User: The target is clitocypin, a cysteine proteinase inhibitor from Laccaria.

Target sequence: MSFESGYWSLKAGPVIGVGGMYATENGLGNIVSIAAQVPSTAERQVWKISVVEPKEENIFTIVLHNDGGTPGEESWSLRDKFPVPHGPISTSEEISQWRITRADNGLPSSHPIISIQPITPATGGAWFVGTEGDRLVIIPFPIDVEQPPVWQATPHHN

Starting minibinder: SDYFKGNITEEEYEKYVKAVFAEQRLRMKIKRRGGKATPEEEKELKEMEERIKELEDFLIEKQNQ

Structure prediction before any mutation:
């Protein structure tokens, strides 16, 4: 089953269970970080993730859910114009596209495990969104090494 | 969307990515073994990093043309 459009918080793997660190907006143009989910951060940790047709391509947009805070949209973007090792993820008004795939057994789940990748030409490996310290960064991942970084998507209920 | 502008070719980008993944593969090999690079591996990593930097600078410069 493919990942579904919706409003999601994104918990950095591999930590599963109580607590955790979530992808957090820090102002337009600033680096997206991971932080605990508490009242002061929770409003900046909800992402509207929308499938781009056709659905079979697993392409999505990732935009901060904003209930009247800042004008315009804040979309995940690469600060560098193309993936570079450990390049940070920041927010931008320009909408970027991402490949989001299930990294679990693919059965229906309220808290699916996913991988997130920039859209690039095919090569001898892949780029994944992961973390370095408290920052979201792009990590190069050769085909024959360990499991790539993952996220647990947690639904936001309004 | 595609992060590339019309100035960078797919071949140029693939050359860069191939260099990046070669270095990453070596770093992961060292990590699996217990974490310390040999002097020869340290030299190889330094040479790879220099090559990656050259390719990265080339791509950035060409993308801005």
């Amino acid at each position: 089953m493919s990942f579904e459009s919706g409003y999601w918080s994104l918990k950095a793997g591999p930590v599963i269970g109580v607590g955790g660190m979530y992808a957090t907006e820090n102002g337009l143009g600033n680096i997206v970080s991971i932080a605990a989910q508490v009242p002061s951060t929770a409003e900046r940790q909800v992402w509207k993730i929308s499938v781009v047709e056709p659905k079979e391509e697993n392409i999505f947009t990732i935009v901060l859910h904003n209930d009247g805070g800042t004008p315009g949209e804040e979309s995940w973007s690469l600060r560098d114009k193309f993936p570079v090792p450990h390049g940070p993820i920041s927010t931008s008004e320009e909408i970027s596209q991402w490949r989001i795939t299930r990294a679990d057994n693919g059965l229906p789940s309220s808290h699916p495990i996913i991988s997130i990748q920039p859209i690039t030409p095919a090569t001898g490996g892949a780029w994944f969104v992961g973390t370095e310290g408290d920052r979201l960064v792009i990590i190069p991942f050769p085909i024959d090494v360990e499991q790539p970084p993952v996220w647990q998507a947690t639904p936001h209920h309004n | 969307s595609d992060y590339f502008k019309g100035n960078i070719t797919e071949e140029e980008y693939e050359k860069y990515v191939k260099a990046v993944f070669a270095e990453q593969r070596l770093r992961m090999k060292i990590k699996r073994r217990g974490g310390k690079a040999t002097p020869e591996e340290e030299k190889e990593l330094k040479e790879m990093e220099e090559r990656i930097k050259e390719l990265e600078d080339f791509l950035i410069e060409k993308q801005n043309q």

Model: Every structure and outcome here is a computed prediction rather than a measurement.

User: Round 1 mutates the binder's first helix, where Tyr13 rests on target Phe82 and Glu14 grazes target Thr123. Do Tyr13Trp and Glu14Tyr help or hurt?

Model: They help predicted binding, and the pair becomes the running best. Trp13 keeps target Phe82 and adds Pro83, Thr120, Pro121 and Trp127, while binder Tyr14 still only grazes the target. The larger indole probably fills the space among these rings better, though the two mutations share the credit.

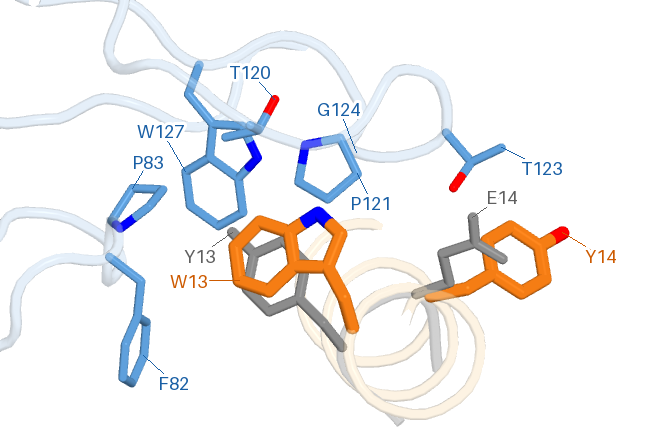
Tyr13Trp and Glu14Tyr, with old side chains in gray, new ones in orange, and target residues including Phe82, Pro121, Thr123 and Trp127 in blue. These views use one predicted model apiece and draw its polar contacts as dashes; the text follows the consensus of the predictions, so the two can differ.

User: Binder Tyr14 brushes target Thr123, and binder Val20 sits against target Pro85, Trp127 and Pro140. Estimate whether Tyr14His with Val20Leu improves, impairs or maintains binding.

Model: Likely impairs, and severely. The prediction finds no reliable placement for the binder, so there are no new contacts to read. Leucine may be too long for the valine's niche, but the histidine could also contribute.

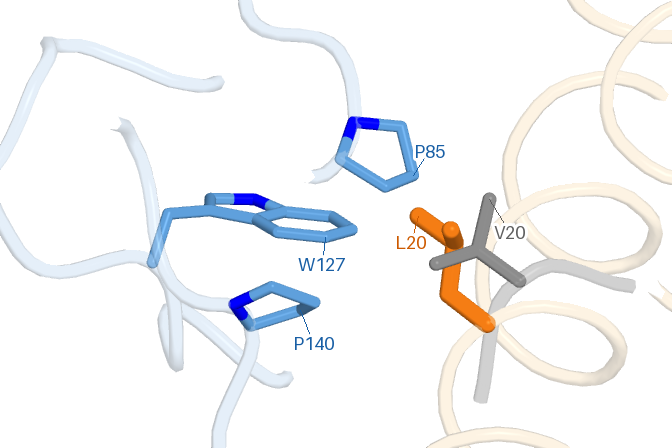
Val20Leu beside target Pro85, Trp127 and Pro140.

User: Further along the first helix, Arg32 just reaches target Val145. Does Arg32Gln weaken or strengthen the binder's grip?

Model: Neither, the predicted grip is essentially unchanged, and the arginine stays. Gln32 makes no lasting contact, and binder Arg25 slips off target Pro142. Both of the old contacts appear peripheral.

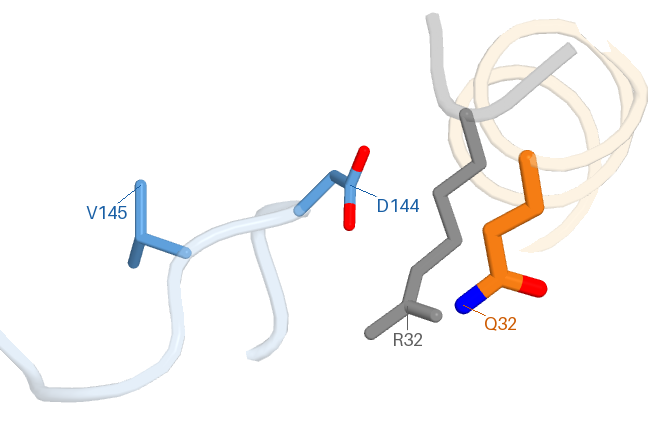
Arg32Gln with target Asp144 and Val145.

User: Binder Phe21 lies across target Gly125, Ala126, Trp127, Pro140, Phe141 and Pro142, while binder Lys31 has no stable target partner. Up, down or flat: binding after Phe21Tyr and Lys31Ala?

Model: Sharply down in the prediction, with no dependable bound arrangement. Phe21Tyr is the likelier cause, since its added hydroxyl would need room and a polar partner in a close, largely nonpolar site. An effect of Lys31Ala cannot be excluded.

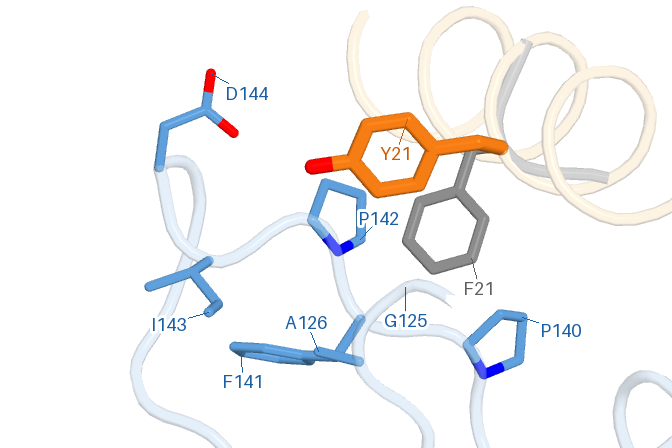
Phe21Tyr laid onto the earlier design's pose, near target Gly125, Ala126, Pro140, Phe141 and Pro142.

User: In the binder's second helix, Ile60 leans on target Phe82. What happens to affinity when Ile60His is introduced?

Model: Predicted affinity rises, and His60 joins the running best. It keeps the contact with target Phe82 and also touches and hydrogen-bonds to target Asp80. The imidazole seems to suit this boundary, offering a flat ring to the aromatic neighbour and a donor to the acidic one.

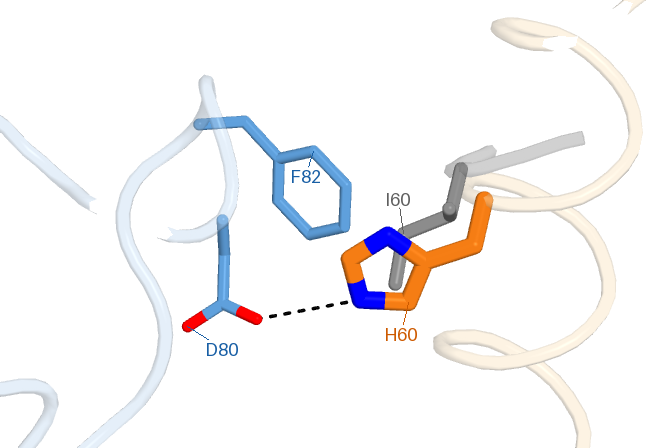
Ile60His beside target Asp80 and Phe82.

User: Round 6 returns to binder Phe21, spread over the target stretches around Trp127 and Pro140. Binder Gln24 touches target Pro140 and Pro142 and hydrogen-bonds to the Pro140 backbone. Do Phe21Trp and Gln24Asn help or hurt?

Model: They hurt modelled binding. Trp21 retains only target Phe141 and Pro142, while the shorter Asn24 keeps the hydrogen bond but loses its packing against Pro140. The indole may be too bulky to settle where the phenyl ring does, although either mutation could account for the drop.

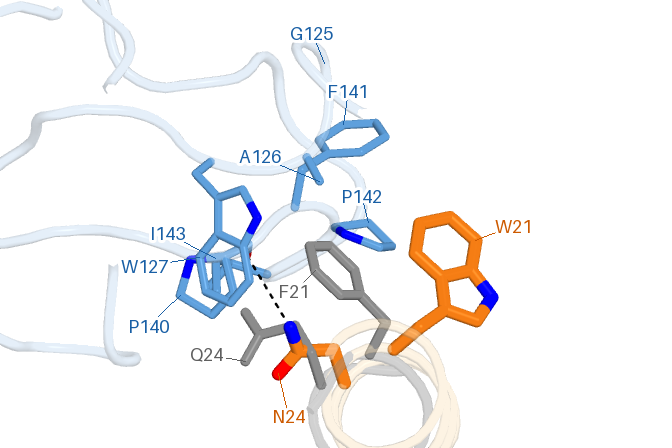
Phe21Trp and Gln24Asn with target Gly125, Ala126, Trp127, Pro140, Phe141 and Pro142.

User: Tyr3, in the binder's opening loop, contacts target Leu78, Lys81, Phe82, Trp98 and Pro118. Binder Phe21 occupies its usual site. Estimate the effect of Tyr3Phe with Phe21Gln on binding.

Model: The pair is expected to impair it. Phe3 shifts to target Phe82, Pro83 and Ile119, and binder Gln21 merely skims target Gly125 and Ile143. A flexible amide is probably a poor substitute for the broad nonpolar face of Phe21, but the loop mutation prevents a firm attribution.

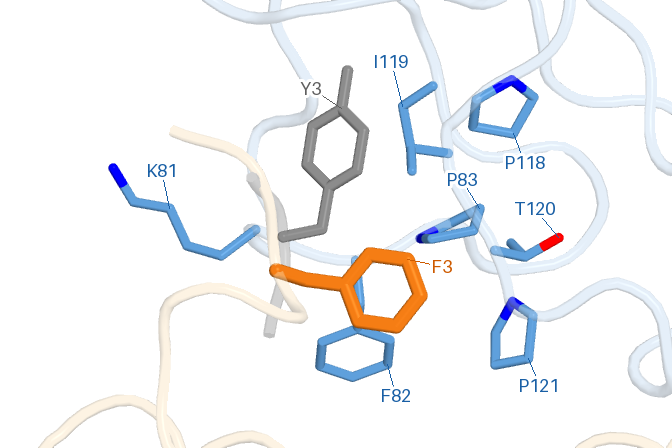
Tyr3Phe among target residues including Lys81, Phe82, Pro83, Pro118 and Ile119.

User: Binder Ser1 touches target Ile119 and hydrogen-bonds to its backbone, much as binder Gln24 does with target Pro140. Do Ser1Asn and Gln24Tyr weaken or strengthen the grip?

Model: They weaken the computed grip. Asn1 still meets target Ile119, and Tyr24 rests on target Pro140 and Pro142, but the backbone hydrogen bonds disappear. Binder Phe21 also loses target Ala126. The missing bonds plausibly explain the cost, without showing which mutation matters more.

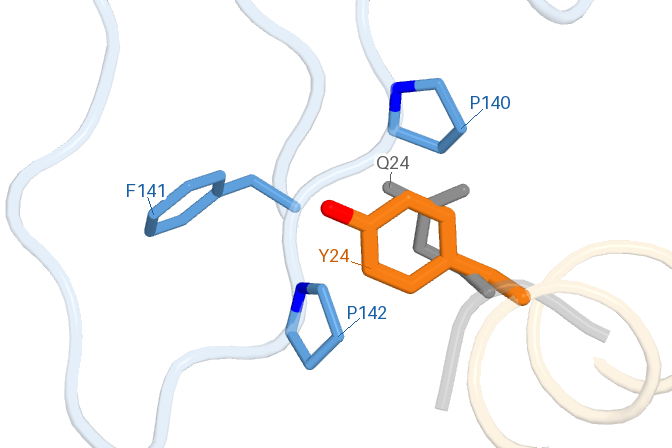
Gln24Tyr beside target Pro140, Phe141 and Pro142.

User: Binder Tyr3 still nestles among target Leu78, Lys81, Phe82, Trp98 and Pro118, while binder Val17 lightly touches target Thr123 and Trp127. Up, down or flat: binding after Tyr3Leu and Val17Gln?

Model: Up, by prediction, and both enter the running best. Leu3 makes only glancing contacts, but Gln17 lies against target Ala122 and Trp127 and hydrogen-bonds to the latter. Binder Trp13 also gains a hydrogen bond to the backbone of target Pro121. Glutamine's reach and polar tip may outweigh the lost loop packing, and Tyr3 looks less important than its contacts suggest.

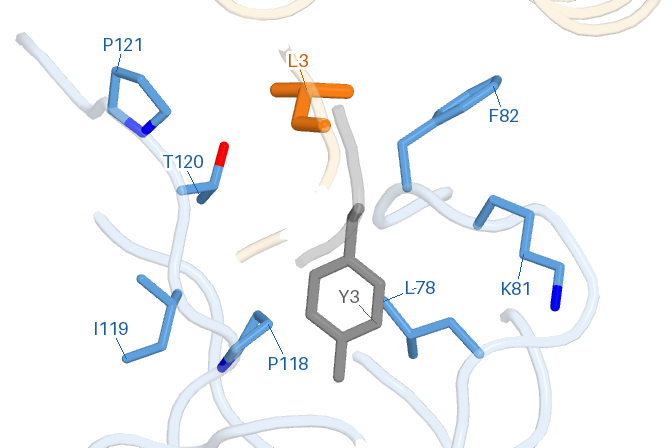
Tyr3Leu with target residues including Leu78, Lys81, Phe82, Pro118 and Pro121.

User: Binder Phe4 rests on target Pro121, and the patch under binder Phe21 now includes target Gly124. What happens to affinity with Phe4Leu and Phe21Pro?

Model: Predicted affinity falls steeply, and no trustworthy complex emerges. Proline removes the aromatic ring and a backbone hydrogen-bond donor within the first helix, so it may damage both packing and fold. Phe4Leu could add to the loss.

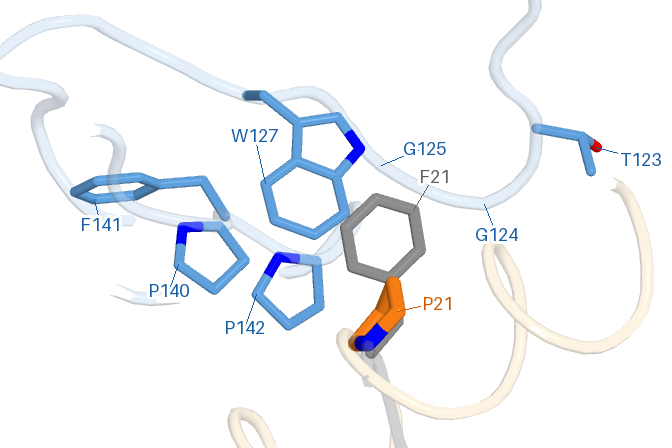
Phe21Pro laid onto the earlier design's pose, near target Gly124, Gly125, Trp127, Pro140 and Pro142.

User: Round 11 changes only binder Val20, seated against target Pro85, Trp127 and Pro140. Does Val20Met help or hurt?

Model: It hurts predicted binding badly. Met20 keeps target Pro85 and Trp127 but loses Pro140, and binder Trp13 loses its hydrogen bond to target Pro121. Together with the earlier leucine variant, this suggests a niche sized for compact valine, where a longer side chain disturbs the seating of the helix.

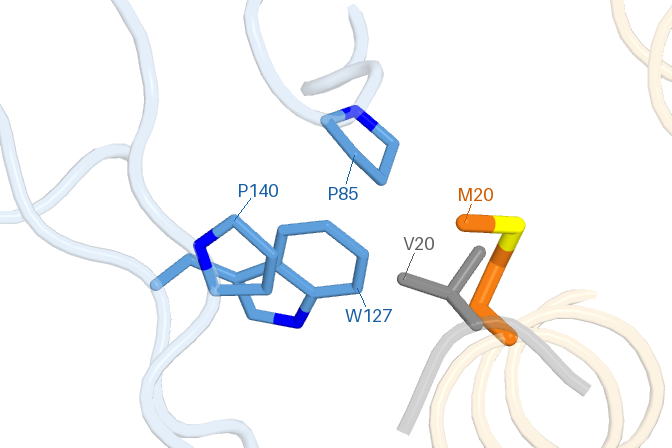
Val20Met against target Pro85, Trp127 and Pro140.

User: Binder Trp13 contacts target Phe82, Pro83, Thr120, Pro121 and Trp127, with hydrogen bonds to Thr120 and the Pro121 backbone. Estimate whether reverting it, Trp13Tyr, improves, impairs or maintains binding.

Model: Likely impairs, by a large computed margin. Tyr13 hydrogen-bonds instead to target Trp127 and the Pro83 backbone, but no longer packs against Trp127. Binder Tyr14 and Tyr16 also shed contacts. This lone mutation isolates the value of Trp13, whose broad indole apparently offers more than the replacement bonds do.

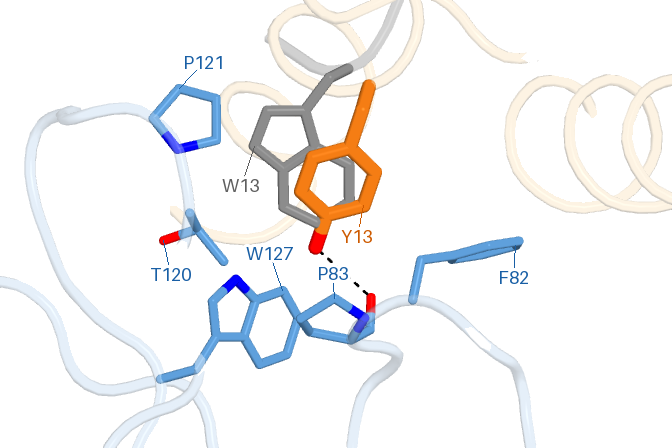
Trp13Tyr among target Phe82, Pro83, Thr120, Pro121 and Trp127.

User: Binder Asp2 has no persistent target contact, while binder Met28 touches target Phe141, Pro142 and Glu146. Do Asp2Tyr and Met28Gln weaken or strengthen the grip?

Model: They strengthen the modelled grip, and both pass into the running best. Tyr2 reaches target Ile59, while Gln28 keeps only target Pro142. Binder Phe4 gains target Ile119 and Thr120, and binder Ile8 gains target Pro121, although binder Trp13 loses its hydrogen bond there. A better seated opening loop may explain the gain, but neither mutation is tested alone.

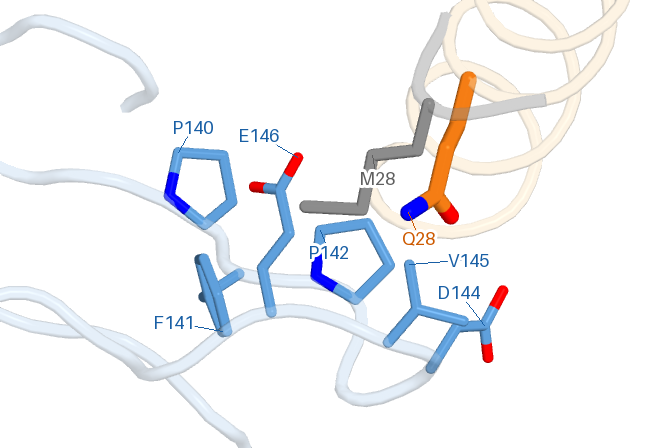
Met28Gln near target residues including Phe141, Pro142, Val145 and Glu146.

User: Binder Arg25 only brushes target Pro142, and binder Lys31 has no settled contact. Up, down or flat: binding after Arg25Lys and Lys31Glu?

Model: Flat in the prediction, so the running best stands. Neither new side chain engages the target consistently, which is probably why even a charge reversal makes little difference.

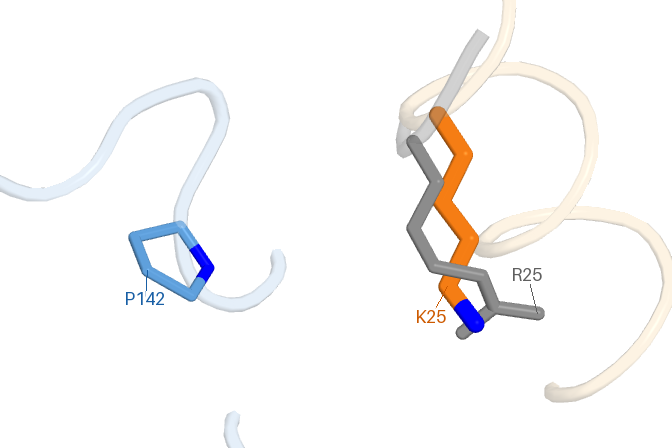
Arg25Lys with target Pro142.

User: Binder Trp13 now touches target Ala122 as well as its earlier partners, and binder Gln24 lies on target Pro140 and Pro142. What happens to affinity with Trp13Tyr and Gln24Ala?

Model: Computed affinity falls. Tyr13 keeps just target Phe82 and Pro83, with a hydrogen bond to the Pro83 backbone, and Ala24 scarcely reaches its target prolines. Binder Phe4 loses contacts too. Smaller side chains probably leave the surface less well covered, though Trp13Tyr is costly by itself, so the alanine's effect is unclear.

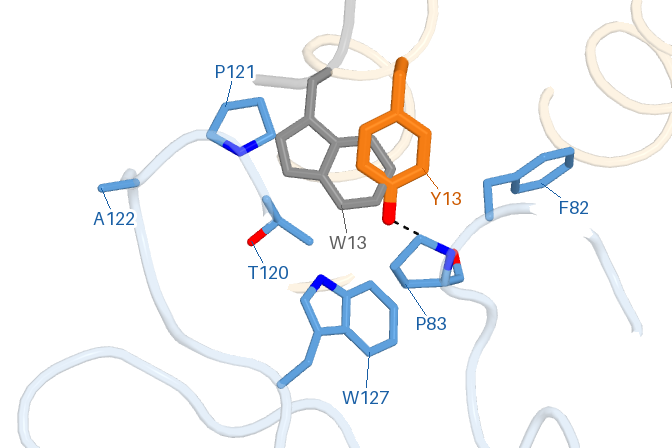
Trp13Tyr with target Phe82, Pro83, Thr120, Pro121, Ala122 and Trp127.

User: Binder Phe4 contacts target Phe82, Ile119, Thr120 and Pro121, overlapping the patch under binder Trp13. Do Phe4Glu and Trp13Phe help or hurt?

Model: They hurt greatly in the prediction. Glu4 makes no stable contact, Phe13 keeps the tryptophan's partners except target Ala122, and binder Ile8 leaves target Pro121. A carboxylate probably suits this largely nonpolar surface poorly, and the smaller ring at position 13 may compound the loss.

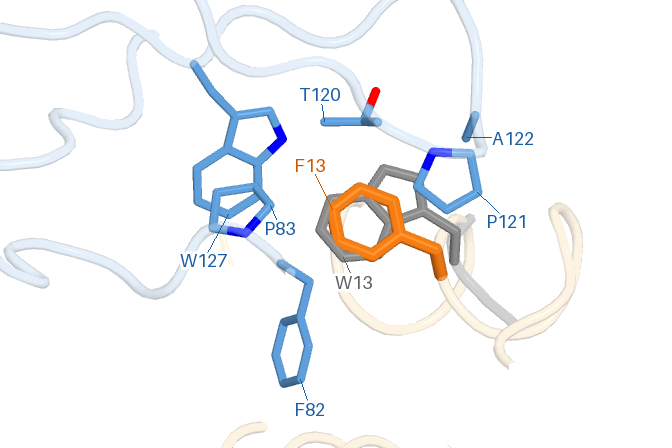
Trp13Phe among target Phe82, Pro83, Thr120, Pro121, Ala122 and Trp127.

User: Lys5, in the binder's opening loop, has no regular partner on the target. Estimate whether Lys5Pro improves, impairs or maintains binding.

Model: It is predicted to impair binding. Pro5 gains target Lys81, but binder Ile8 loses target Phe82 and Pro121, and binder Glu10 moves from target Ala122 to Pro121. Proline's restricted backbone may reshape the loop at its neighbours' expense.

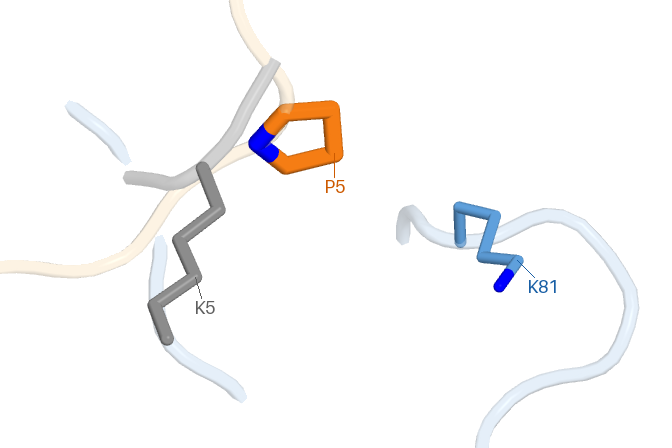
Lys5Pro beside target Lys81.

User: Binder Phe4 and Trp13 still share target Phe82, Thr120 and Pro121, with the tryptophan extending to target Trp127. Do Phe4Leu and Trp13Tyr weaken or strengthen the grip?

Model: They weaken the predicted grip drastically. Leu4 holds only target Phe82. Tyr13 hydrogen-bonds to target Trp127 and the Pro83 backbone but gives up packing against target Ala122 and Trp127. The result fits a need for broad rings here, although the tyrosine alone could explain it.

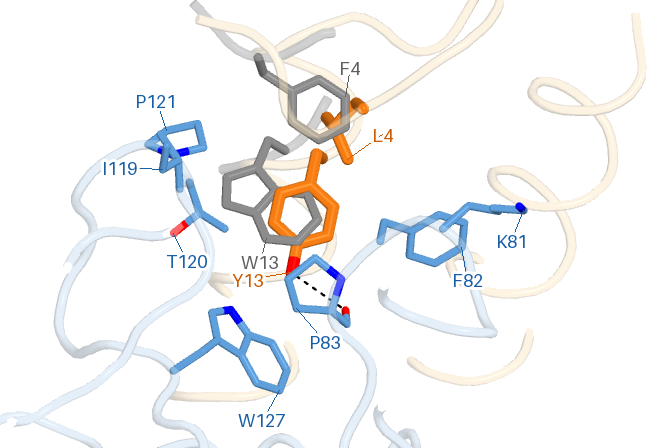
Trp13Tyr and Phe4Leu with target residues including Phe82, Pro83, Ile119, Pro121 and Trp127.

User: Which design is best overall?

Model: The design from round 13, predicted to bind far better than the start. It carries Asp2Tyr, Tyr3Leu, Tyr13Trp, Glu14Tyr, Val17Gln, Met28Gln and Ile60His.

Final sequence: SYLFKGNITEEEWYKYQKAVFAEQRLRQKIKRRGGKATPEEEKELKEMEERIKELEDFLHEKQNQ

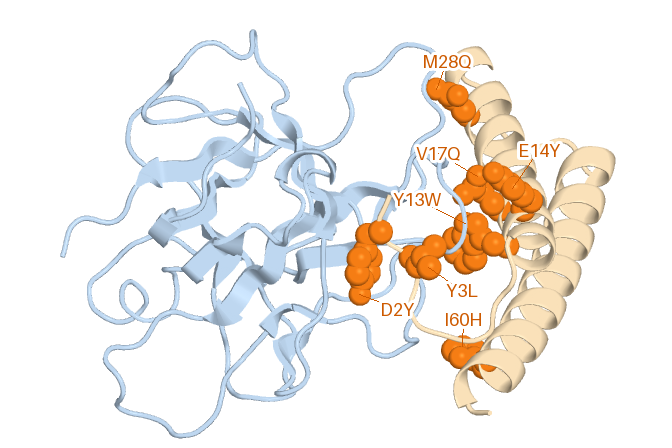
The whole final complex, with the target in pale blue, the binder in pale orange, and side chains that differ from the start as orange spheres.

User: What does this target want from a binder?

Model: The predictions favor closely fitted nonpolar side chains over target Phe82, Trp127 and the surrounding prolines. On the binder's first helix, that means a broad tryptophan at 13 and a compact valine at 20, each supported by a single mutation. Phenylalanine appears preferred at binder positions 21 and 4, though that evidence comes from paired mutations.

Polar groups are favored where they find a partner, most clearly binder His60 with target Asp80. Paired mutations also lend support to binder Gln17 bonding to target Trp127, binder Gln24 lying along target Pro140 and Pro142, and the ring of binder Tyr2 reaching target Ile59.

In the binder, the predictions argue against smaller rings at 13, longer side chains at 20 and proline at 5. More tentatively, they disfavor glutamate or leucine at 4, and tyrosine, tryptophan, glutamine or proline at 21. Positions 25, 31 and 32 tolerate the mutations tried but show no predicted gain.